The target is a YpoC-like domain-containing protein from Psychrobacillus, possibly a single domain of it: MSKLKKEDFVGLFAKWSELRDEIQAHYKKRNNGSNDLMEKGIDLLNELIDLADGTCPLNYQERFTFIKQNYKTFAAFRQLDELFKETEKKLALRFIMESRKP

The starting design is a minibinder of 75 residues: MPELDEVLKFVERMKERDEEVYEEAKKAYEQMKSYYERGQLKPFVLKSMLDELLEKAKDAGMGEEFKRLVRRLFG

Predicted starting complex, target first:
């Protein structure tokens, strides 16, 4: 019940990878087409953290608040990507540690 | 904060390269300065705001110069 499976997260990270690339493309074109995509990314992160059952980045609440308050900015996009990367790393460690329980 | 003064000087140099990008960078700088004045320029905020300015500097053809500035000022 508290044991997380890597398979349950593969689709989530794949969705973020696609969304991240699309958001980045809009910033390269210097247009505002990424705003709706950022909202989707914020929702996806919420889903990820809920599924991660206590696994989350350091200072997650404060950093997430910054992202929501500034979601139309490149700064918020960079912070959002950092939260996804940090969560993925922590989950990878958790999967290893749970497989090695005595 | 003397480091922010140096960043402003850099942003002002962008005007000669691309006035539209300069205006965007200036707005981002002012947001960062506002966080500082409110006592809210925490490390993760600073990093995110510098990433934004780097993107603007790249748009103006000054990305490598900005990277060197950040390394000099913030290590």

The site is a mostly helical surface where the target's F66, F74 and A75 lie among polar and charged side chains. Binder helix 3 runs across these nonpolar residues and also reaches the target's E62, R63, R78, Q79 and E82. Binder helix 2 hydrogen-bonds to target N70, and acidic residues from both helices gather around target R30, which sits in a loop. All structures and binding outcomes described here are computed predictions, not measurements. Each mutant is built on and compared with the reference, the best design up to that point, beginning with the starting sequence.

The first mutant carries M49F in binder helix 3, where the methionine only grazes target F66 and A75. Predicted binding is greatly improved, and this becomes the reference. F49 packs against both residues, probably because its broad, rigid ring fills nonpolar space that the flexible methionine leaves open. The gain comes even though binder Q31 loses its hydrogen bond to target N70 and binder K47 now lies near the like charge of target R78.

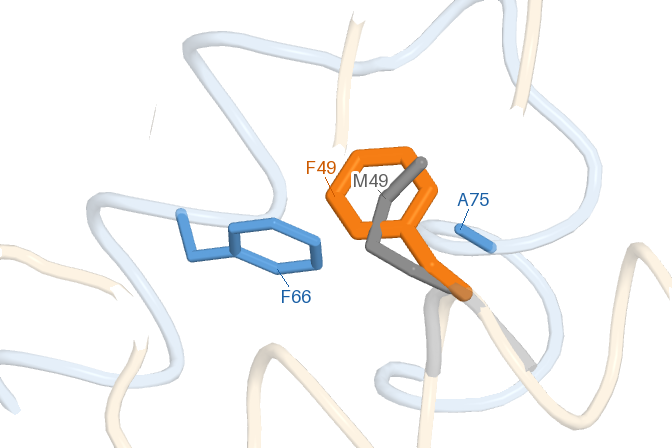
M49F beside target F66 and A75, with the old side chain in gray, the new one in orange and target residues in blue. Each close-up shows one of several predicted models, with close polar atoms joined by dashes; some don't hold up in repeat predictions, and the text doesn't count them.

V45A shortens a helix 3 side chain that rests on target F66. The mutant comes out behind in the prediction, so valine stays. Alanine still touches F66, but with two fewer methyl groups it presumably covers less of the ring.

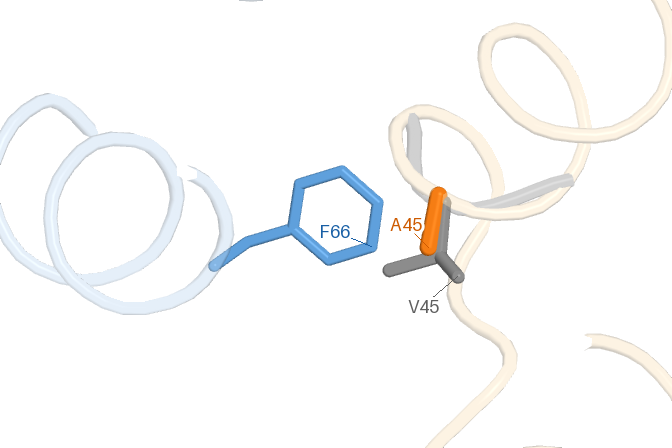
V45A beside target F66.

F44Y adds a hydroxyl to the helix 3 ring that lies against target E62, R63 and F66. Predicted binding is reduced, and the substitution is dropped. Tyrosine keeps those partners and adds packing and a backbone hydrogen bond with target Q79, while binder K42 stops packing on E62. The contacts do not readily explain the loss, though partly burying a hydroxyl may cost more than the new interactions return.

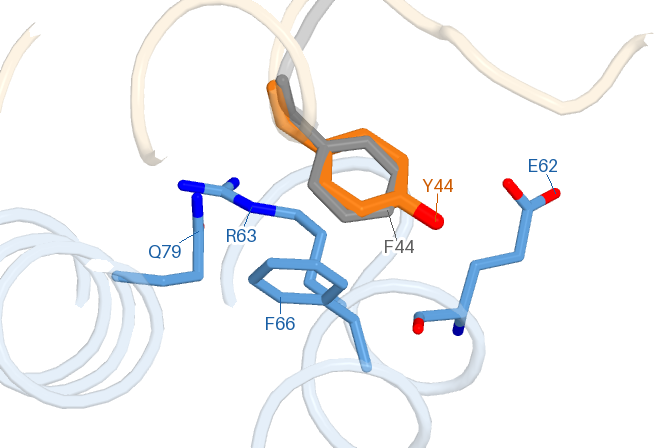
F44Y among target E62, R63, F66 and Q79.

In the binder loop before helix 3, K42R replaces a lysine that packs against target E62 and forms a salt bridge with it. Predicted binding is essentially unchanged, and the reference keeps its lysine. Arginine makes the same interactions, which suggests that either positive side chain serves equally well here.

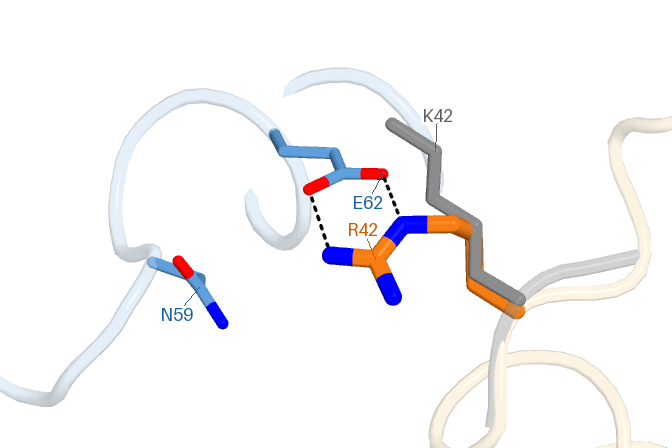
K42R with target N59 and E62.

The next mutant pairs E52D with D59F, both in helix 3. E52 lies against target F74 and A75 and hydrogen-bonds to the A75 backbone, while D59 makes only marginal contact with target R30 in the reference. The pair comes out ahead in the prediction, and both substitutions are carried forward. D52 keeps the packing and hydrogen-bonds to the backbones of both F74 and A75, and F59 settles against target K28 and R30. The shorter acid may fit the backbone amides better, and the ring may exploit the long hydrocarbon stems of lysine and arginine. Neither can be credited alone.

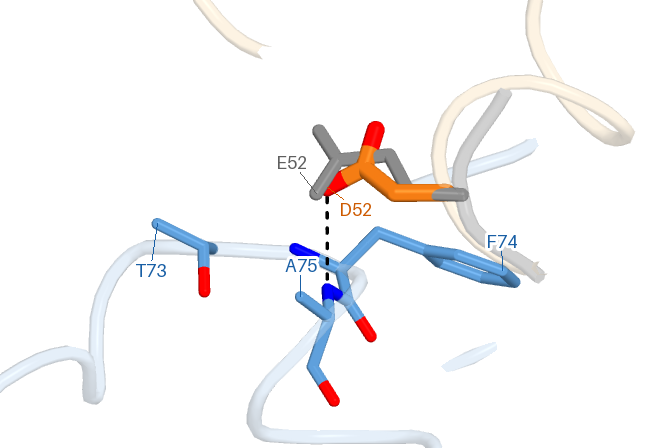
E52D with target T73, F74 and A75.

V21T in helix 2 is combined with V45A in helix 3. V21 scarcely reaches target R30, and V45 sits on target F66. The prediction puts this mutant about level with the reference, and neither substitution is kept. T21 hydrogen-bonds to R30 and A45 still meets F66, but binder E20 loses its salt bridge to R30 and binder D52 its bond to the target F74 backbone. Since V45A alone reduces predicted binding in the earlier reference, T21 may be compensating, or alanine may cost less in this background.

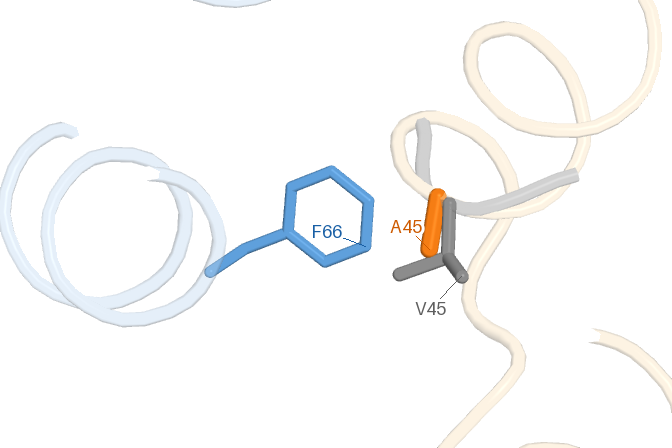
V45A, from the mutant that also carries V21T, beside target F66.

Q31L changes a helix 2 glutamine that now only brushes target T73. Predicted binding is improved, and L31 joins the reference. Leucine makes only glancing contact with target N70 and T73, so the contacts offer little explanation. It may stabilize the helix, or suit the interface edge better than an amide with no steady hydrogen bond to the target.

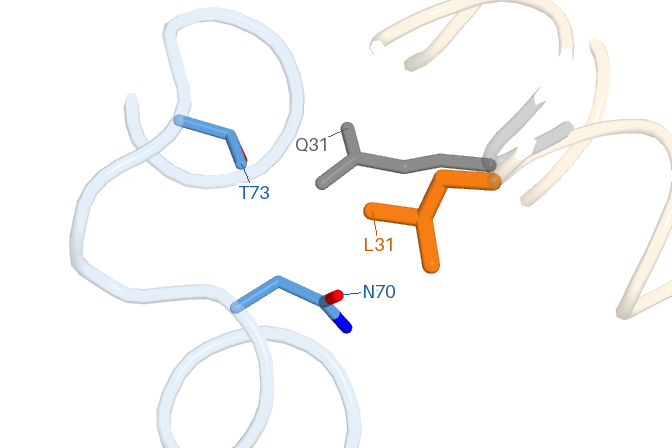
Q31L near target N70 and T73.

V45K puts a long, positively charged side chain in place of the valine on target F66. This mutant falls far behind in the prediction and is set aside. Lysine still packs against F66, but the salt bridge between binder K47 and target E82 disappears. A charge is probably costly beside this nonpolar patch. Taken with the alanine mutants, this suggests that position 45 is best served by a nonpolar side chain with some bulk.

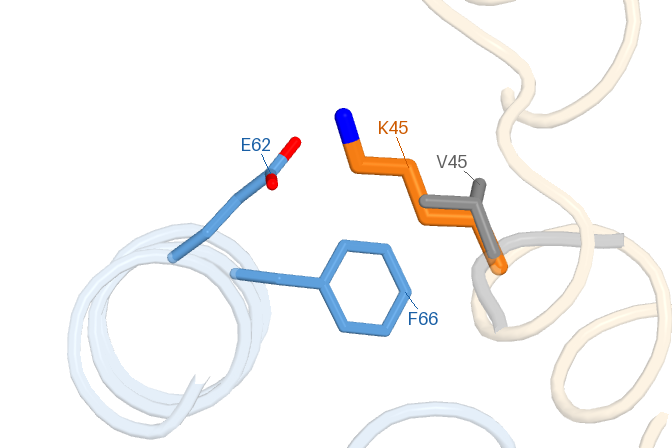
V45K with target E62 and F66.

In helix 2, Y35N replaces a tyrosine that leans on target F66 and hydrogen-bonds to target Q69 and N70. Predicted binding is sharply reduced, so tyrosine remains. N35 has no lasting contact with the target. Asparagine can form hydrogen bonds, but it is apparently too short to reach these partners, and it has no ring to set against F66.

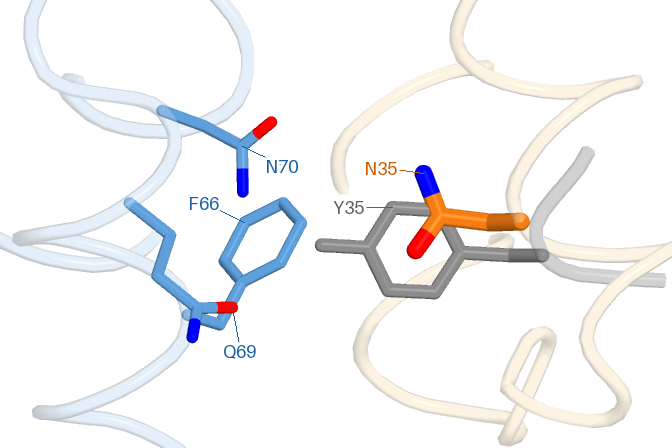
Y35N with target F66, Q69 and N70.

D52H and F59D are made together in helix 3. D52 hydrogen-bonds to the backbone of target F74 and A75, and F59 rests on target K28 and R30. The mutant comes out far behind in the prediction and is discarded. It cannot be placed reliably on the target, so its contacts are unknown. Histidine is bulkier than aspartate and lacks the negative charge that suits backbone amides. Because earlier designs dock with D59, H52 is the likelier cause of the lost pose, although it is not tested alone.

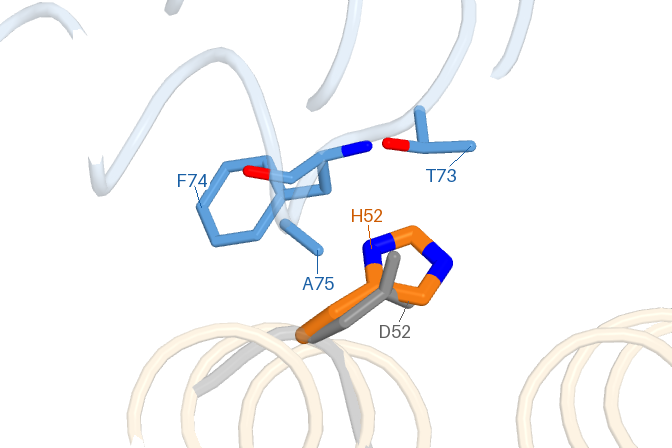
D52H near target T73, F74 and A75, with the mutant laid onto the reference pose.

E20S in helix 2 and K42S in the loop each replace a salt-bridging residue, E20 being paired with target R30 and K42 with target E62. Predicted binding hardly moves, and the reference stands. Each serine hydrogen-bonds to its predecessor's partner, while binder F44 trades target E62 and F66 for L58, N59 and a backbone hydrogen bond with Q79. These salt bridges seem replaceable, perhaps because water weakens them or because the new contacts make up the difference.

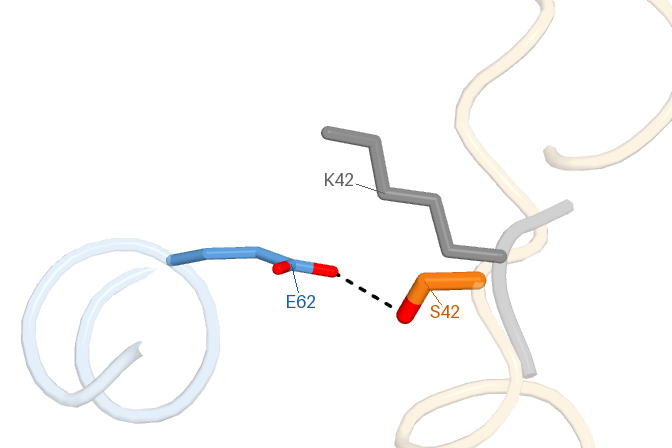
K42S beside target E62.

S48W and F49W place tryptophans at adjacent helix 3 positions. Both original residues pack against target F66 and A75, and S48 also hydrogen-bonds to target Q79. Predicted binding is greatly reduced, and neither substitution is retained. No trustworthy pose emerges. The likely reason is that two indole rings crowd a place where the helix already lies close to the target, though either alone might behave differently.

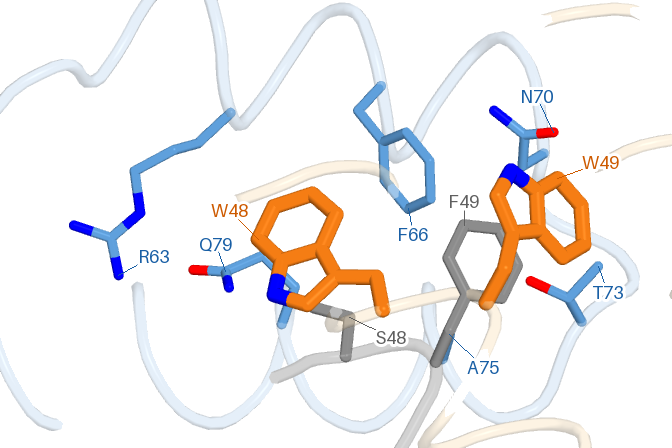
S48W and F49W with target R63, F66, N70, T73, A75 and Q79.

Further along helix 3, E55V is paired with F59D. E55 lies against target F74, and F59 against target K28 and R30. The prediction places this mutant behind the reference, which is kept. V55 still packs on F74, but D59 hardly meets R30, and binder E24 loses its salt bridge to that arginine. Removing the ring is a plausible cause, since an acid gains little from a nearby positive charge unless it is placed to pair with it. A cost from E55V cannot be excluded.

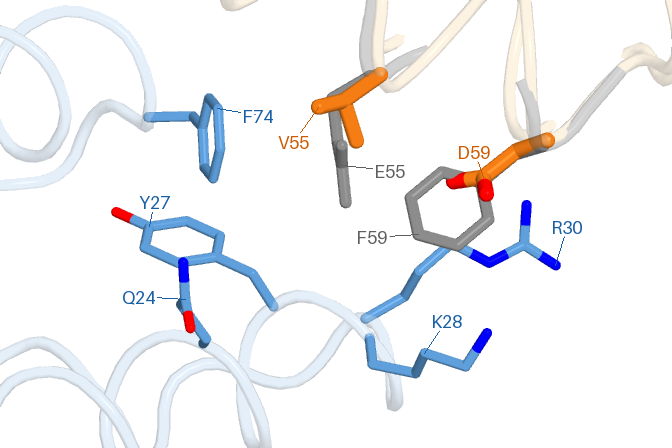
F59D and E55V with target Q24, Y27, K28, R30 and F74.

F44E puts an acid in place of the helix 3 phenylalanine that contacts target E62, R63 and F66. The result is a large reduction in predicted binding, and F44 stays. The binder shifts on the target, leaving E44 in faint contact with target L58 and N59. Binder K42 no longer packs on E62, nor binder S48 on F66. Lost nonpolar surface and repulsion from E62 may both contribute. Tyrosine and glutamate together suggest that added polarity is unwelcome here.

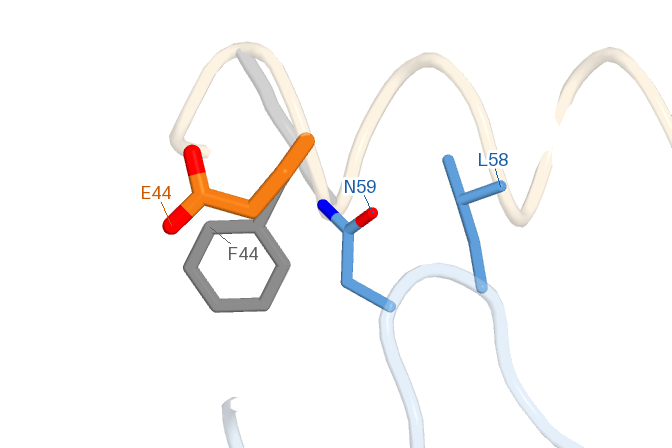
F44E near target L58 and N59, with the reference binder laid onto the new pose.

E24D shortens a helix 2 acid that forms a salt bridge with target R30. Predicted binding stays about the same, and glutamate is retained. Aspartate makes the same bridge, presumably because a flexible arginine in a loop can accommodate either length.

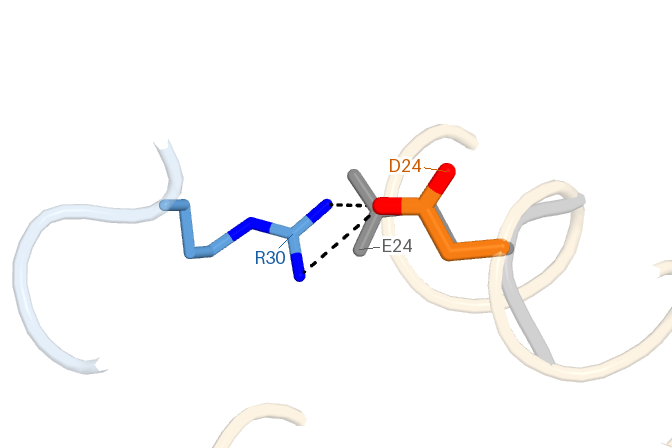
E24D beside target R30.

Y35T in helix 2 accompanies E55V in helix 3. Y35 engages target F66, Q69 and N70, while E55 rests on target F74. This mutant trails far behind in the prediction and is not adopted. V55 keeps its contact, but T35 has no steady partner on the target. Binder F44 and S48 also come away from F66, although both gain backbone hydrogen bonds with target Q79. The substitutions are not separated, but the resemblance to Y35N points to the missing tyrosine.

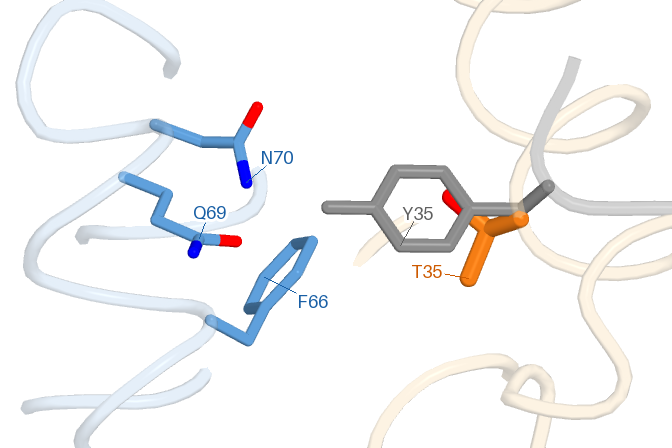
Y35T with target F66, Q69 and N70.

E24Q neutralizes the helix 2 acid paired with target R30, and in the same mutant S48A removes the helix 3 hydroxyl that bonds to target Q79. Predicted binding is reduced, so the reference holds. Q24 makes no stable target contact, and binder D18 picks up a salt bridge to R30. A48 still packs on target F66 and A75 but lacks the bond to Q79. Either lost polar interaction, or both, could account for the decline.

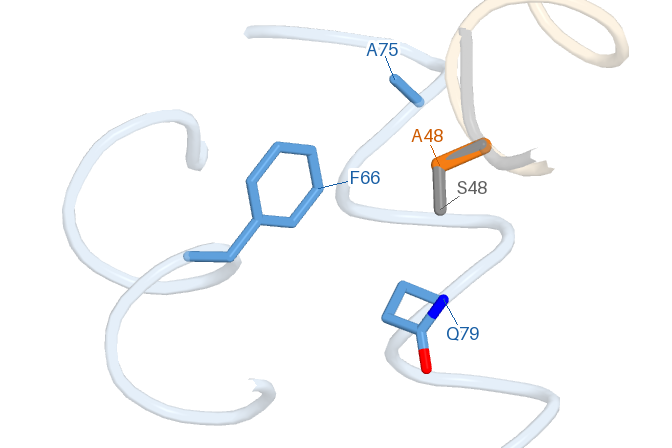
S48A with target F66, A75 and Q79.

The best design overall carries Q31L, M49F, E52D and D59F. Its interface is confidently modelled, and its predicted binding is greatly improved over the start.

Its sequence is: MPELDEVLKFVERMKERDEEVYEEAKKAYELMKSYYERGQLKPFVLKSFLDDLLEKAKFAGMGEEFKRLVRRLFG

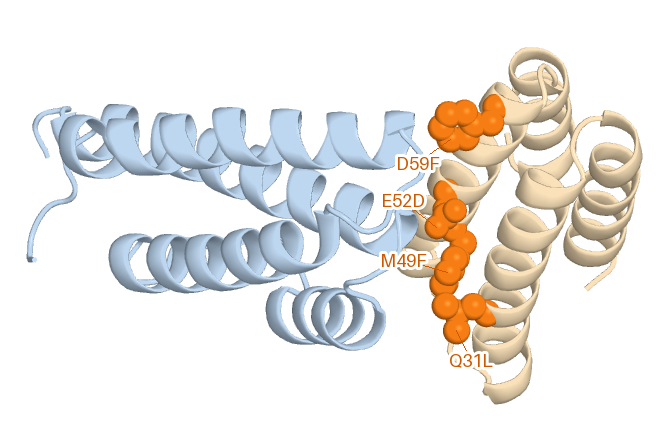
The final complex, with the target in pale blue, the binder in pale orange and the side chains that differ from the start as orange spheres.

Against this target, the predictions favor a binder that surrounds target F66 with nonpolar and aromatic side chains. On the binder, that means phenylalanine at 44 and 49, valine at 45, and a tyrosine at 35 that also reaches target Q69 and N70. Leucine is favored over glutamine at 31, for reasons the contacts leave unclear. Evidence from paired substitutions, which is less certain, supports a small hydrogen-bonding residue at 48 facing target Q79, aspartate at 52 against the backbone of target F74 and A75, and a ring at 59 on target K28 and R30.

The outer salt bridges allow more freedom, with little predicted change for arginine at binder position 42, aspartate at 24, or serines at 20 and 42 together. The predictions disfavor a hydroxyl or negative charge at 44, a positive charge at 45 and short polar residues at 35. They also weigh against tryptophans at both 48 and 49, and against histidine at 52 combined with aspartate at 59.